The target is the ArsA HSP20-like domain-containing protein from Acidianus.

Target sequence, possibly a single domain of the protein: MSYTAIDDPDVDIISTKKYLKVFVDLRGKDLQVDKLLLRADNLHIYIYDPISNMIIKIINLPEIVEPLSLTINQRNDTITLTVKKINY

Starting minibinder sequence: LIRALEQVIRRYGGNPEIVSLARQMISEVEQIERLITPGQRPMFERNFRLIREAAEDGVRRGTEETLIGRLETLLELLRLMRQNLEASQ

In silico complex, binder last:
């Protein structure tokens, strides 16, 4: 069976004065997006799929953030993340 | 991944929390290596490469305190992977 189940998802990062907004497009990835686990540290957002036991993406953030400020909004097969910058 | 974690231990040997986290990560990787099948190996090689890159990026772009938080998060991911493998046995 030839397929790439691990196509790198498209990610857009928008920097505002106080926040980074991160948009993750998971369309066509054959994932149950509502089952994904998301975690943050000061410089990364981690997307893990426990169904396939696969890291979907580790997003490198352009600035240091407060991980506990991470908010997640899922709509269909897209995820919108907001995280507060430490130095704004 | 194990080699990069050994370098973290050498570089941060004066910080017992960093050393402890890196050693626990090595242990999780060794356990995962014993559990994966040949068919799963390419996916786990990719998982480990991504984790290594995040750990190395954290060494370059952080402090000892932010490295601790990063290693804690990466250790949690490794534990989830191991536990998932064990549950599927």
């Amino acid at each position: 069976m030839s397929y790439t189940a691990i196509d790198d998802p498209d990610v857009d990062i928008i920097s505002t004065k106080k926040y980074l907004k991160v948009f993750v497009d998971l369309r066509g990835k054959d994932l149950q997006v509502d089952k994904l686990l998301l975690r943050a540290d000061n410089l990364h957002i981690y997307i893990y799929d426990p169904i396939s036991n696969m890291i979907i993406k580790i997003i490198n953030l352009p600035e240091i953030v407060e991980p506990l400020s991470l908010t997640i909004n899922q709509r269909n097969d897209t995820i919108t993340l907001t995280v507060k910058k430490i130095n704004y | 991944l194990i080699r990069a974690l050994e370098q973290v231990i050498r570089r941060y040997g004066g910080n017992p929390e960093i050393v402890s986290l890196a050693r626990q990560m090595i242990s999780e990787v060794e356990q995962i290596e014993r559990l994966i099948t040949p068919g799963q190996r390419p996916m786990f090689e990719r998982n480990f490469r991504l984790i290594r890159e995040a750990a190395e990026d954290g060494v370059r772009r952080g402090t000892e305190e932010t490295l601790i938080g990063r290693l804690e998060t990466l250790l949690e991911l490794l534990r989830l992977m191991r536990q998932n493998l064990e549950a599927s046995q």

All structures and binding outcomes here are computed predictions, and none has been measured.

## Mutant 1: L77→A

Binder L77, on helix 4, rests against the target's strand residues Y46 and Y48. With L77→A, predicted affinity decreases, and the starting sequence remains the working design. Alanine still reaches Y46 but no longer Y48. A methyl group probably offers too little hydrophobic bulk to cover this aromatic surface.

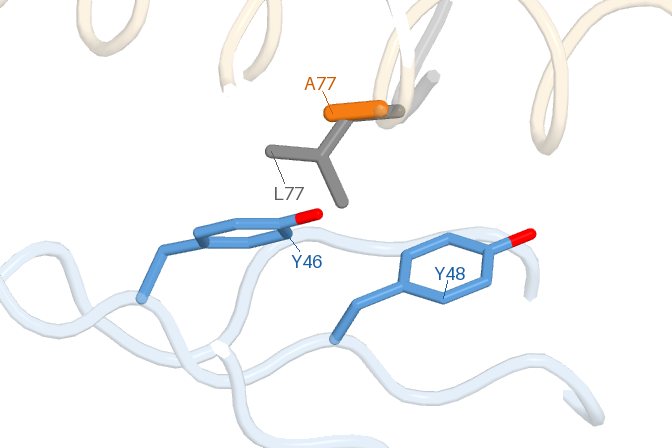
L77→A beside target Y46 and Y48, with the old side chain in gray, the new one in orange and target residues in blue. These views use one predicted model apiece and draw its polar contacts as dashes; the text follows the consensus of the predictions, so the two can differ.

## Mutant 2: M43→L and N47→D

On binder helix 3, M43 lies against target N53 and M54, while N47 touches target I55 and hydrogen-bonds to the backbone of N53 and I55. The pair M43→L and N47→D is predicted to be highly damaging.

Leucine keeps only M54, and aspartate loses the bond to N53. Elsewhere, binder R46 loses its bond to target I56, and helix 4 contacts rearrange. Aspartate lacks the hydrogen-bond donor of asparagine, a plausible cause, although the two mutations are not tested separately.

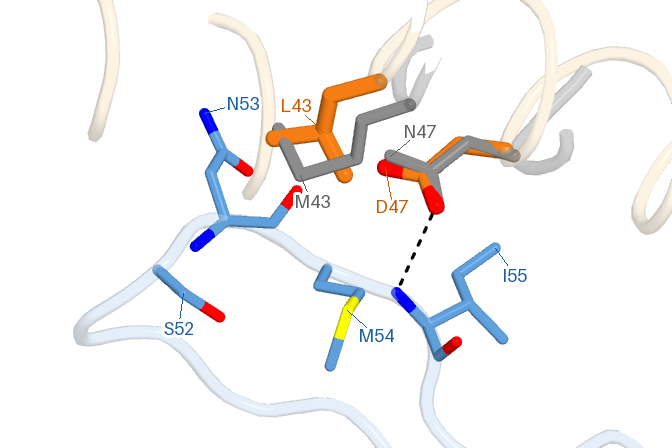
M43→L and N47→D with target S52, N53, M54 and I55.

## Mutant 3: T73→D

T73→D replaces a helix 4 threonine that touches target Y46. The mutant is a poorer predicted binder. The tyrosine contact disappears, and the new carboxylate sits close to target D41, so repulsion between like charges probably adds to the cost of lost packing.

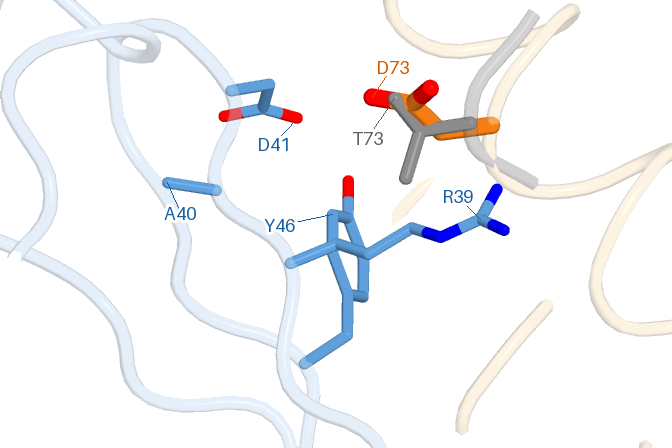
T73→D with target R39, A40, D41 and Y46.

## Mutant 4: N47→Y

N47→Y puts an aromatic ring in place of the binder amide that bonds to the target backbone at N53 and I55. Predicted affinity falls sharply.

Tyrosine leans on target M54 and I55 but makes neither hydrogen bond, and binder M43 and F44 lose their target contacts. An exposed strand backbone needs polar partners at the right distance. The ring seems unable to supply them, and may also displace its neighbors.

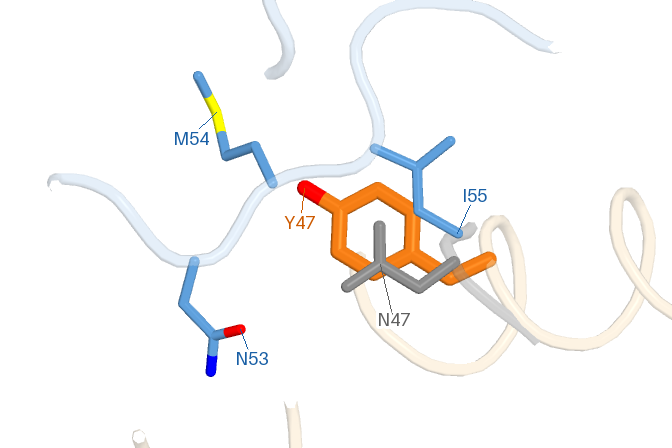
N47→Y with target N53, M54 and I55.

## Mutant 5: E76→D

Binder E76, on helix 4, forms a salt bridge with target R39. Shortening it by E76→D is predicted to be tolerated, but brings no gain and is not kept. Aspartate makes the same salt bridge, perhaps because the flexible arginine can meet an acid of either length.

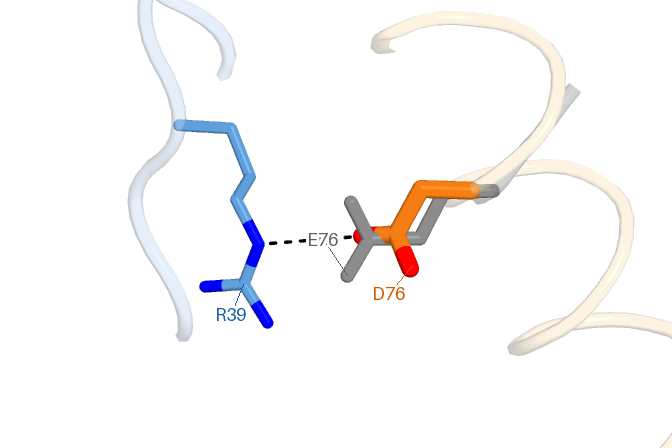
E76→D beside target R39.

## Mutant 6: T73→I and Q83→R

T73→I and Q83→R both lie on helix 4, where T73 touches target Y46 and Q83 has no consistent target partner. Predicted affinity is about the same, and the working design stays as it is.

Isoleucine keeps Y46 and also meets target D41, while binder R83 finds no partner. Compared with the earlier aspartate, this suggests that position 73 suits an uncharged, branched side chain, with or without a hydroxyl.

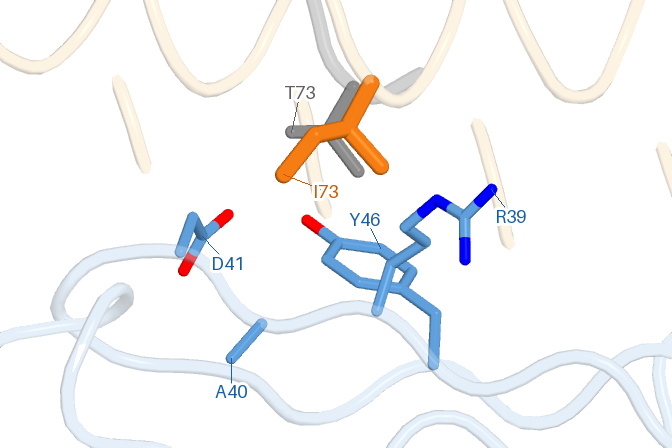
T73→I with target R39, A40, D41 and Y46.

## Mutant 7: E76→L and L77→Y

E76→L replaces the binder's salt-bridge partner for target R39, and L77→Y replaces the leucine lying against target Y46 and Y48. This mutant comes out far behind in the prediction.

L76 touches R39 without pairing charges, and Y77 still meets the target tyrosines. Binder N84 gives up its contact with target N53 and gains a hydrogen bond to Y48. The larger ring may fit poorly, but this pair cannot separate that effect from the lost salt bridge.

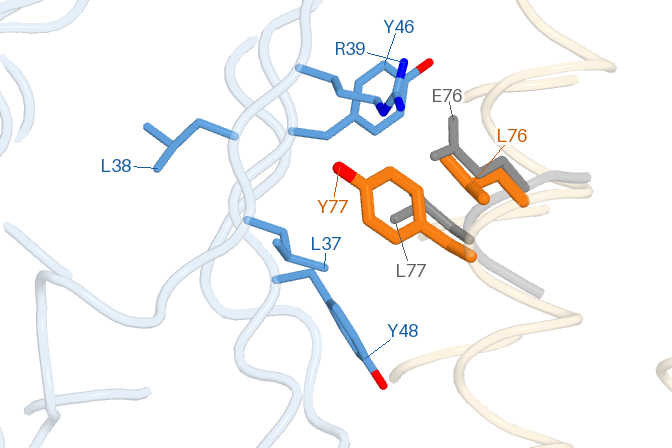
E76→L and L77→Y with target L37, L38, R39, Y46 and Y48.

## Mutant 8: F44→M

Binder F44, on helix 3, lies against target N53. With F44→M, predicted affinity increases, and this mutant becomes the working design.

Methionine only grazes N53, and binder M81 loses its contact with target I55, so the contacts do not explain the gain. Possibly a flexible side chain is easier to accommodate here than a rigid ring.

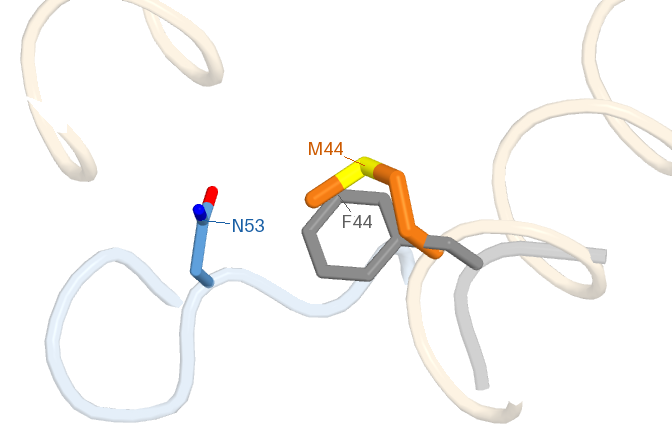
F44→M beside target N53.

## Mutant 9: A55→V

A55→V enlarges a helix 3 residue that makes no lasting contact with the target. The mutant comes out behind the working design in the prediction. Valine also stays clear of the target, while binder L77 gains a contact with target I55. Neither observation explains the loss, though the β-branched valine is generally less suited to a helix than alanine.

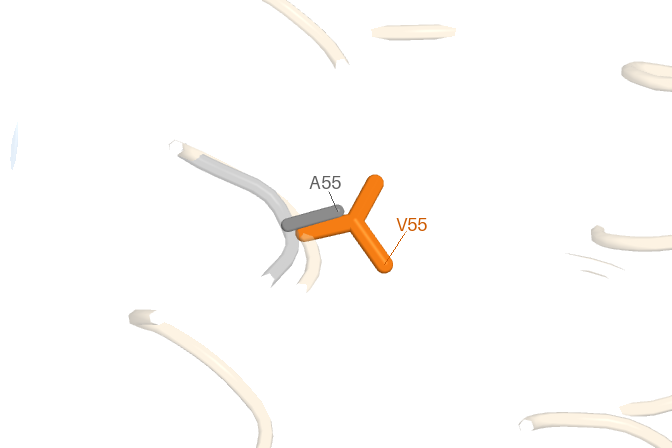
A55→V, with no target residue near enough to be drawn.

## Mutant 10: L77→A and M81→Q

Binder L77 covers target Y46 and Y48. One turn along helix 4, M81 touches target Y48 and N53 and makes a backbone hydrogen bond to N53. Combining L77→A with M81→Q gives a much poorer predicted binder.

Alanine now has no consistent target contact, and glutamine keeps the N53 interactions but leaves Y48. Stripping neighboring hydrophobic groups from the tyrosine patch is the likely cause, although the share due to glutamine is unknown.

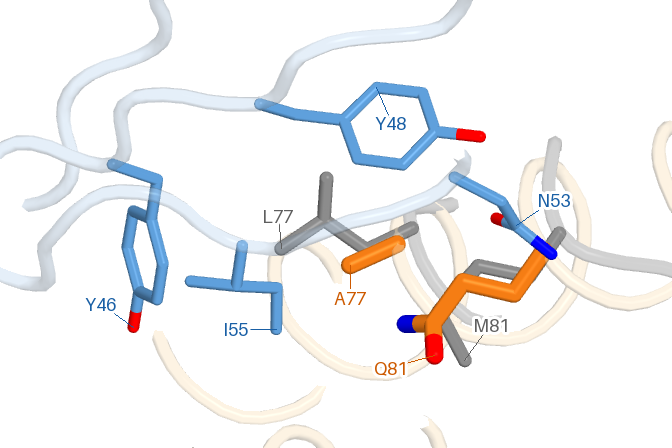
L77→A and M81→Q with target Y46, Y48, N53 and I55.

## Mutant 11: L85→A

Binder L85, near the end of helix 4, only brushes target N53. L85→A is predicted to be damaging. Alanine brushes N53 too, so the interface offers no clear explanation. The leucine may instead support the binder's own fold.

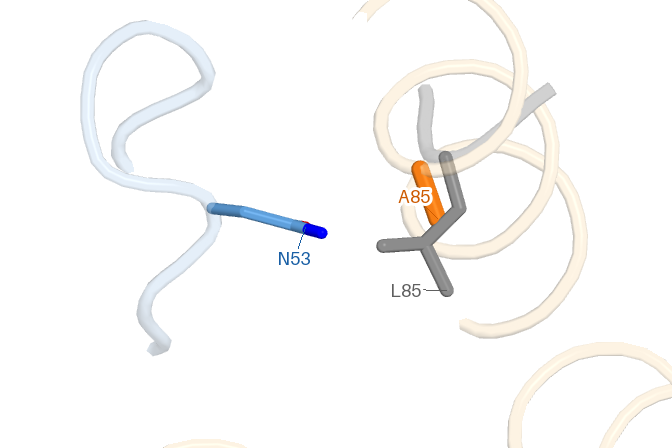
L85→A beside target N53.

## Mutant 12: R70→N and Q83→R

On helix 4, R70 lies against target D41 and H44, forming a salt bridge with the first and a hydrogen bond with the second. Binder Q83 has no regular target partner. With R70→N and Q83→R, predicted affinity rises, and both join M44 in the working design.

N70 hydrogen-bonds to target D41 and Y46, while R83 stays out of contact. A compact amide may suit this site better than a long, mobile arginine. That makes position 70 the likelier source of the gain, but neither mutation is tested alone.

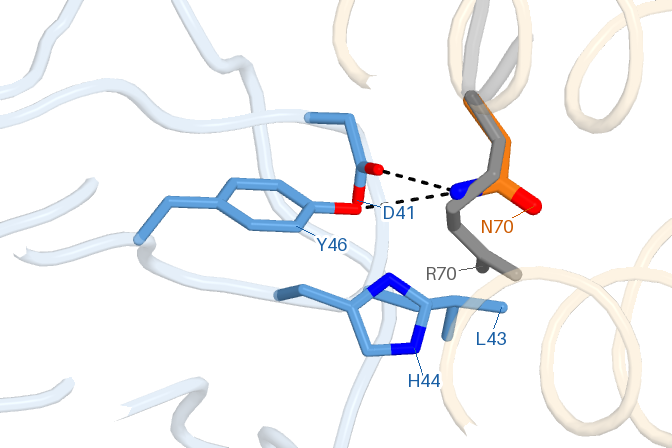
R70→N with target D41, L43, H44 and Y46.

## Mutant 13: R46→N

Binder R46 reaches from helix 3 to hydrogen-bond with the target backbone at I55 and I56. R46→N leaves predicted affinity essentially unchanged and is not carried forward. Asparagine makes no lasting target contact. The arginine's bonds may therefore contribute little overall, perhaps because ordering and desolvating a long charged side chain offsets their benefit.

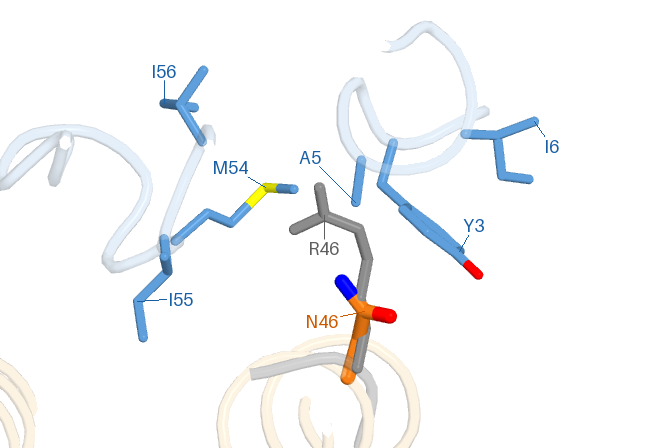
R46→N with target Y3, A5, I6, M54, I55 and I56.

## Mutant 14: M81→H

M81→H changes the binder methionine that touches target Y48 and N53. The mutant comes out level in the prediction, so methionine stays.

Histidine keeps the backbone hydrogen bond to N53 and adds a side-chain bond to it, but neither H81 nor binder L77 now touches Y48. The new polar interaction may compensate for the lost packing.

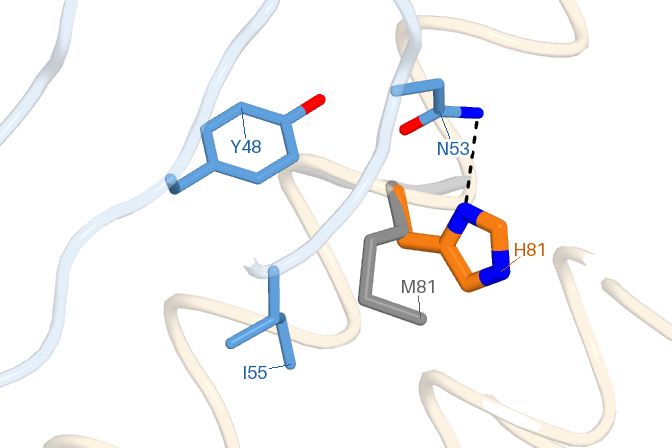
M81→H with target Y48, N53 and I55.

## Mutant 15: E76→N and L77→I

Binder E76 pairs with target R39, and L77 sits against target Y46 and Y48. Together, E76→N and L77→I are predicted to be tolerated, leaving the working design unchanged.

Asparagine loses R39, isoleucine touches target Y46 and I55, and binder N47 slips away from target M54. The salt bridge appears dispensable, and an aliphatic group of about leucine's size at 77 may matter more than contact with Y48 itself.

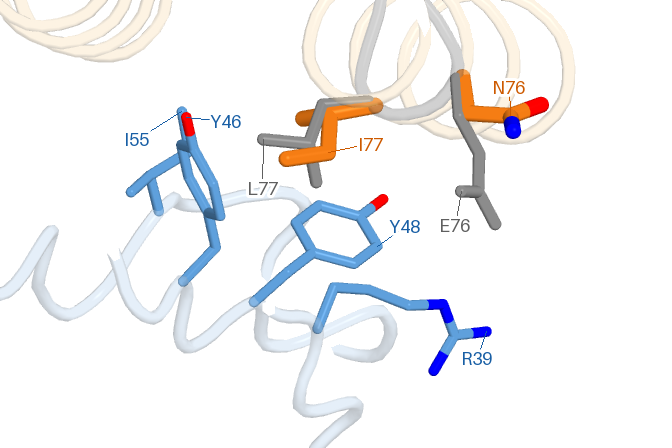
E76→N and L77→I with target R39, Y46, Y48 and I55.

## Mutant 16: L74→I

L74→I moves the branch point of a helix 4 side chain that rests on target Y46. Predicted affinity holds steady, and leucine is retained. Isoleucine meets the same tyrosine, suggesting that either shape supplies enough nonpolar surface.

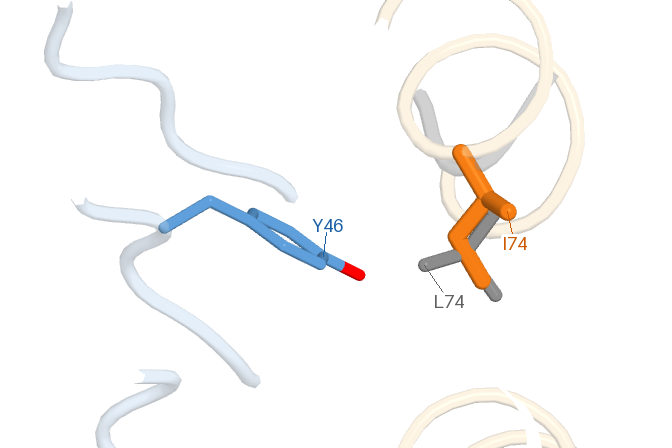
L74→I beside target Y46.

## Mutant 17: E76→L

E76→L, now on its own, removes the binder charge that pairs with target R39. The mutant is an equally good predicted binder and is not adopted.

Leucine scarcely reaches R39, again suggesting that the salt bridge adds little. This points to L77→Y as the likely problem in mutant 7, although the working design has changed since then.

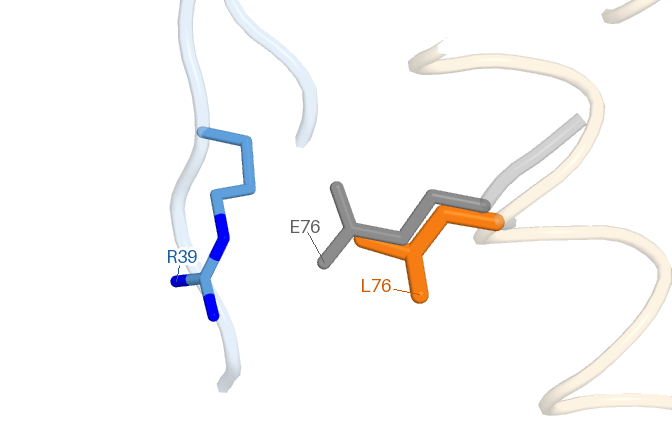
E76→L beside target R39.

## Mutant 18: N47→R and D57→L

On helix 3, N47 bonds to the target backbone at N53 and I55 and touches M54 and I55. Binder D57 lies against target H44 and hydrogen-bonds to it. With N47→R and D57→L, predicted affinity decreases greatly.

Arginine keeps the bond to N53 but loses that to I55, and leucine touches target H44 and N60 without hydrogen bonding. Binder R46 loses its backbone bonds and M43 leaves target N53, while binder A54 and R61 gain bonds to target H44 and P62, respectively. Disrupted bonding along the strand would fit the other mutants at 47, but D57→L may also contribute.

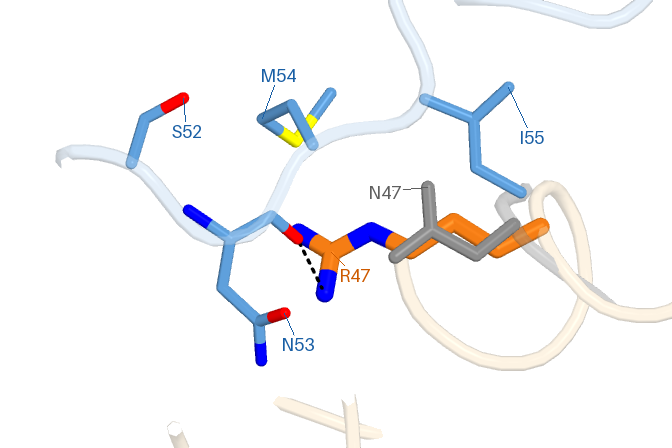
N47→R with target S52, N53, M54 and I55.

## The resulting design

The best design is mutant 12, which carries F44→M, R70→N and Q83→R. It is a far better predicted binder than the starting sequence, and its interface is modelled with confidence.

Final sequence: LIRALEQVIRRYGGNPEIVSLARQMISEVEQIERLITPGQRPMMERNFRLIREAAEDGVRRGTEETLIGNLETLLELLRLMRRNLEASQ

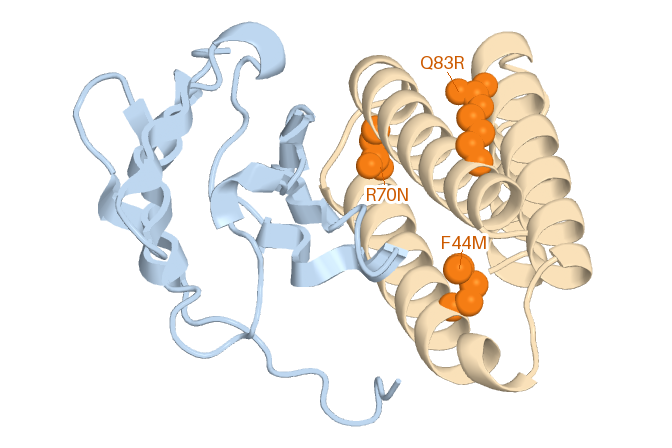
The final complex, with the target in pale blue, the binder in pale orange and the side chains changed by F44→M, R70→N and Q83→R as orange spheres.

## What this target wants from a binder

The predictions favor a binder that satisfies the exposed target backbone around N53 and I55. Asparagine at binder position 47 does this with a short amide that can both donate and accept hydrogen bonds. Every mutant replacing it is a much poorer predicted binder, though only tyrosine is tested alone. Nearby, binder L50, I51 and A54 cover target I55 and I58, but their importance is untested.

Over target Y46 and Y48, the predictions favor medium-sized aliphatic side chains: leucine or isoleucine at binder positions 74 and 77, supported by methionine or histidine at 81. Near target D41, they favor uncharged residues, with threonine or isoleucine at 73 and asparagine at 70, the last tested only alongside R83. Methionine is preferred to phenylalanine at binder position 44, whereas the polar contacts of binder R46 and E76 appear optional.

The changes to avoid, as modelled, are replacing the amide at 47, placing an acid at 73, and using alanine or probably tyrosine at 77. Binder A55 and L85 are also best kept, since mutations there lower predicted affinity even though these residues make little or no contact with the target.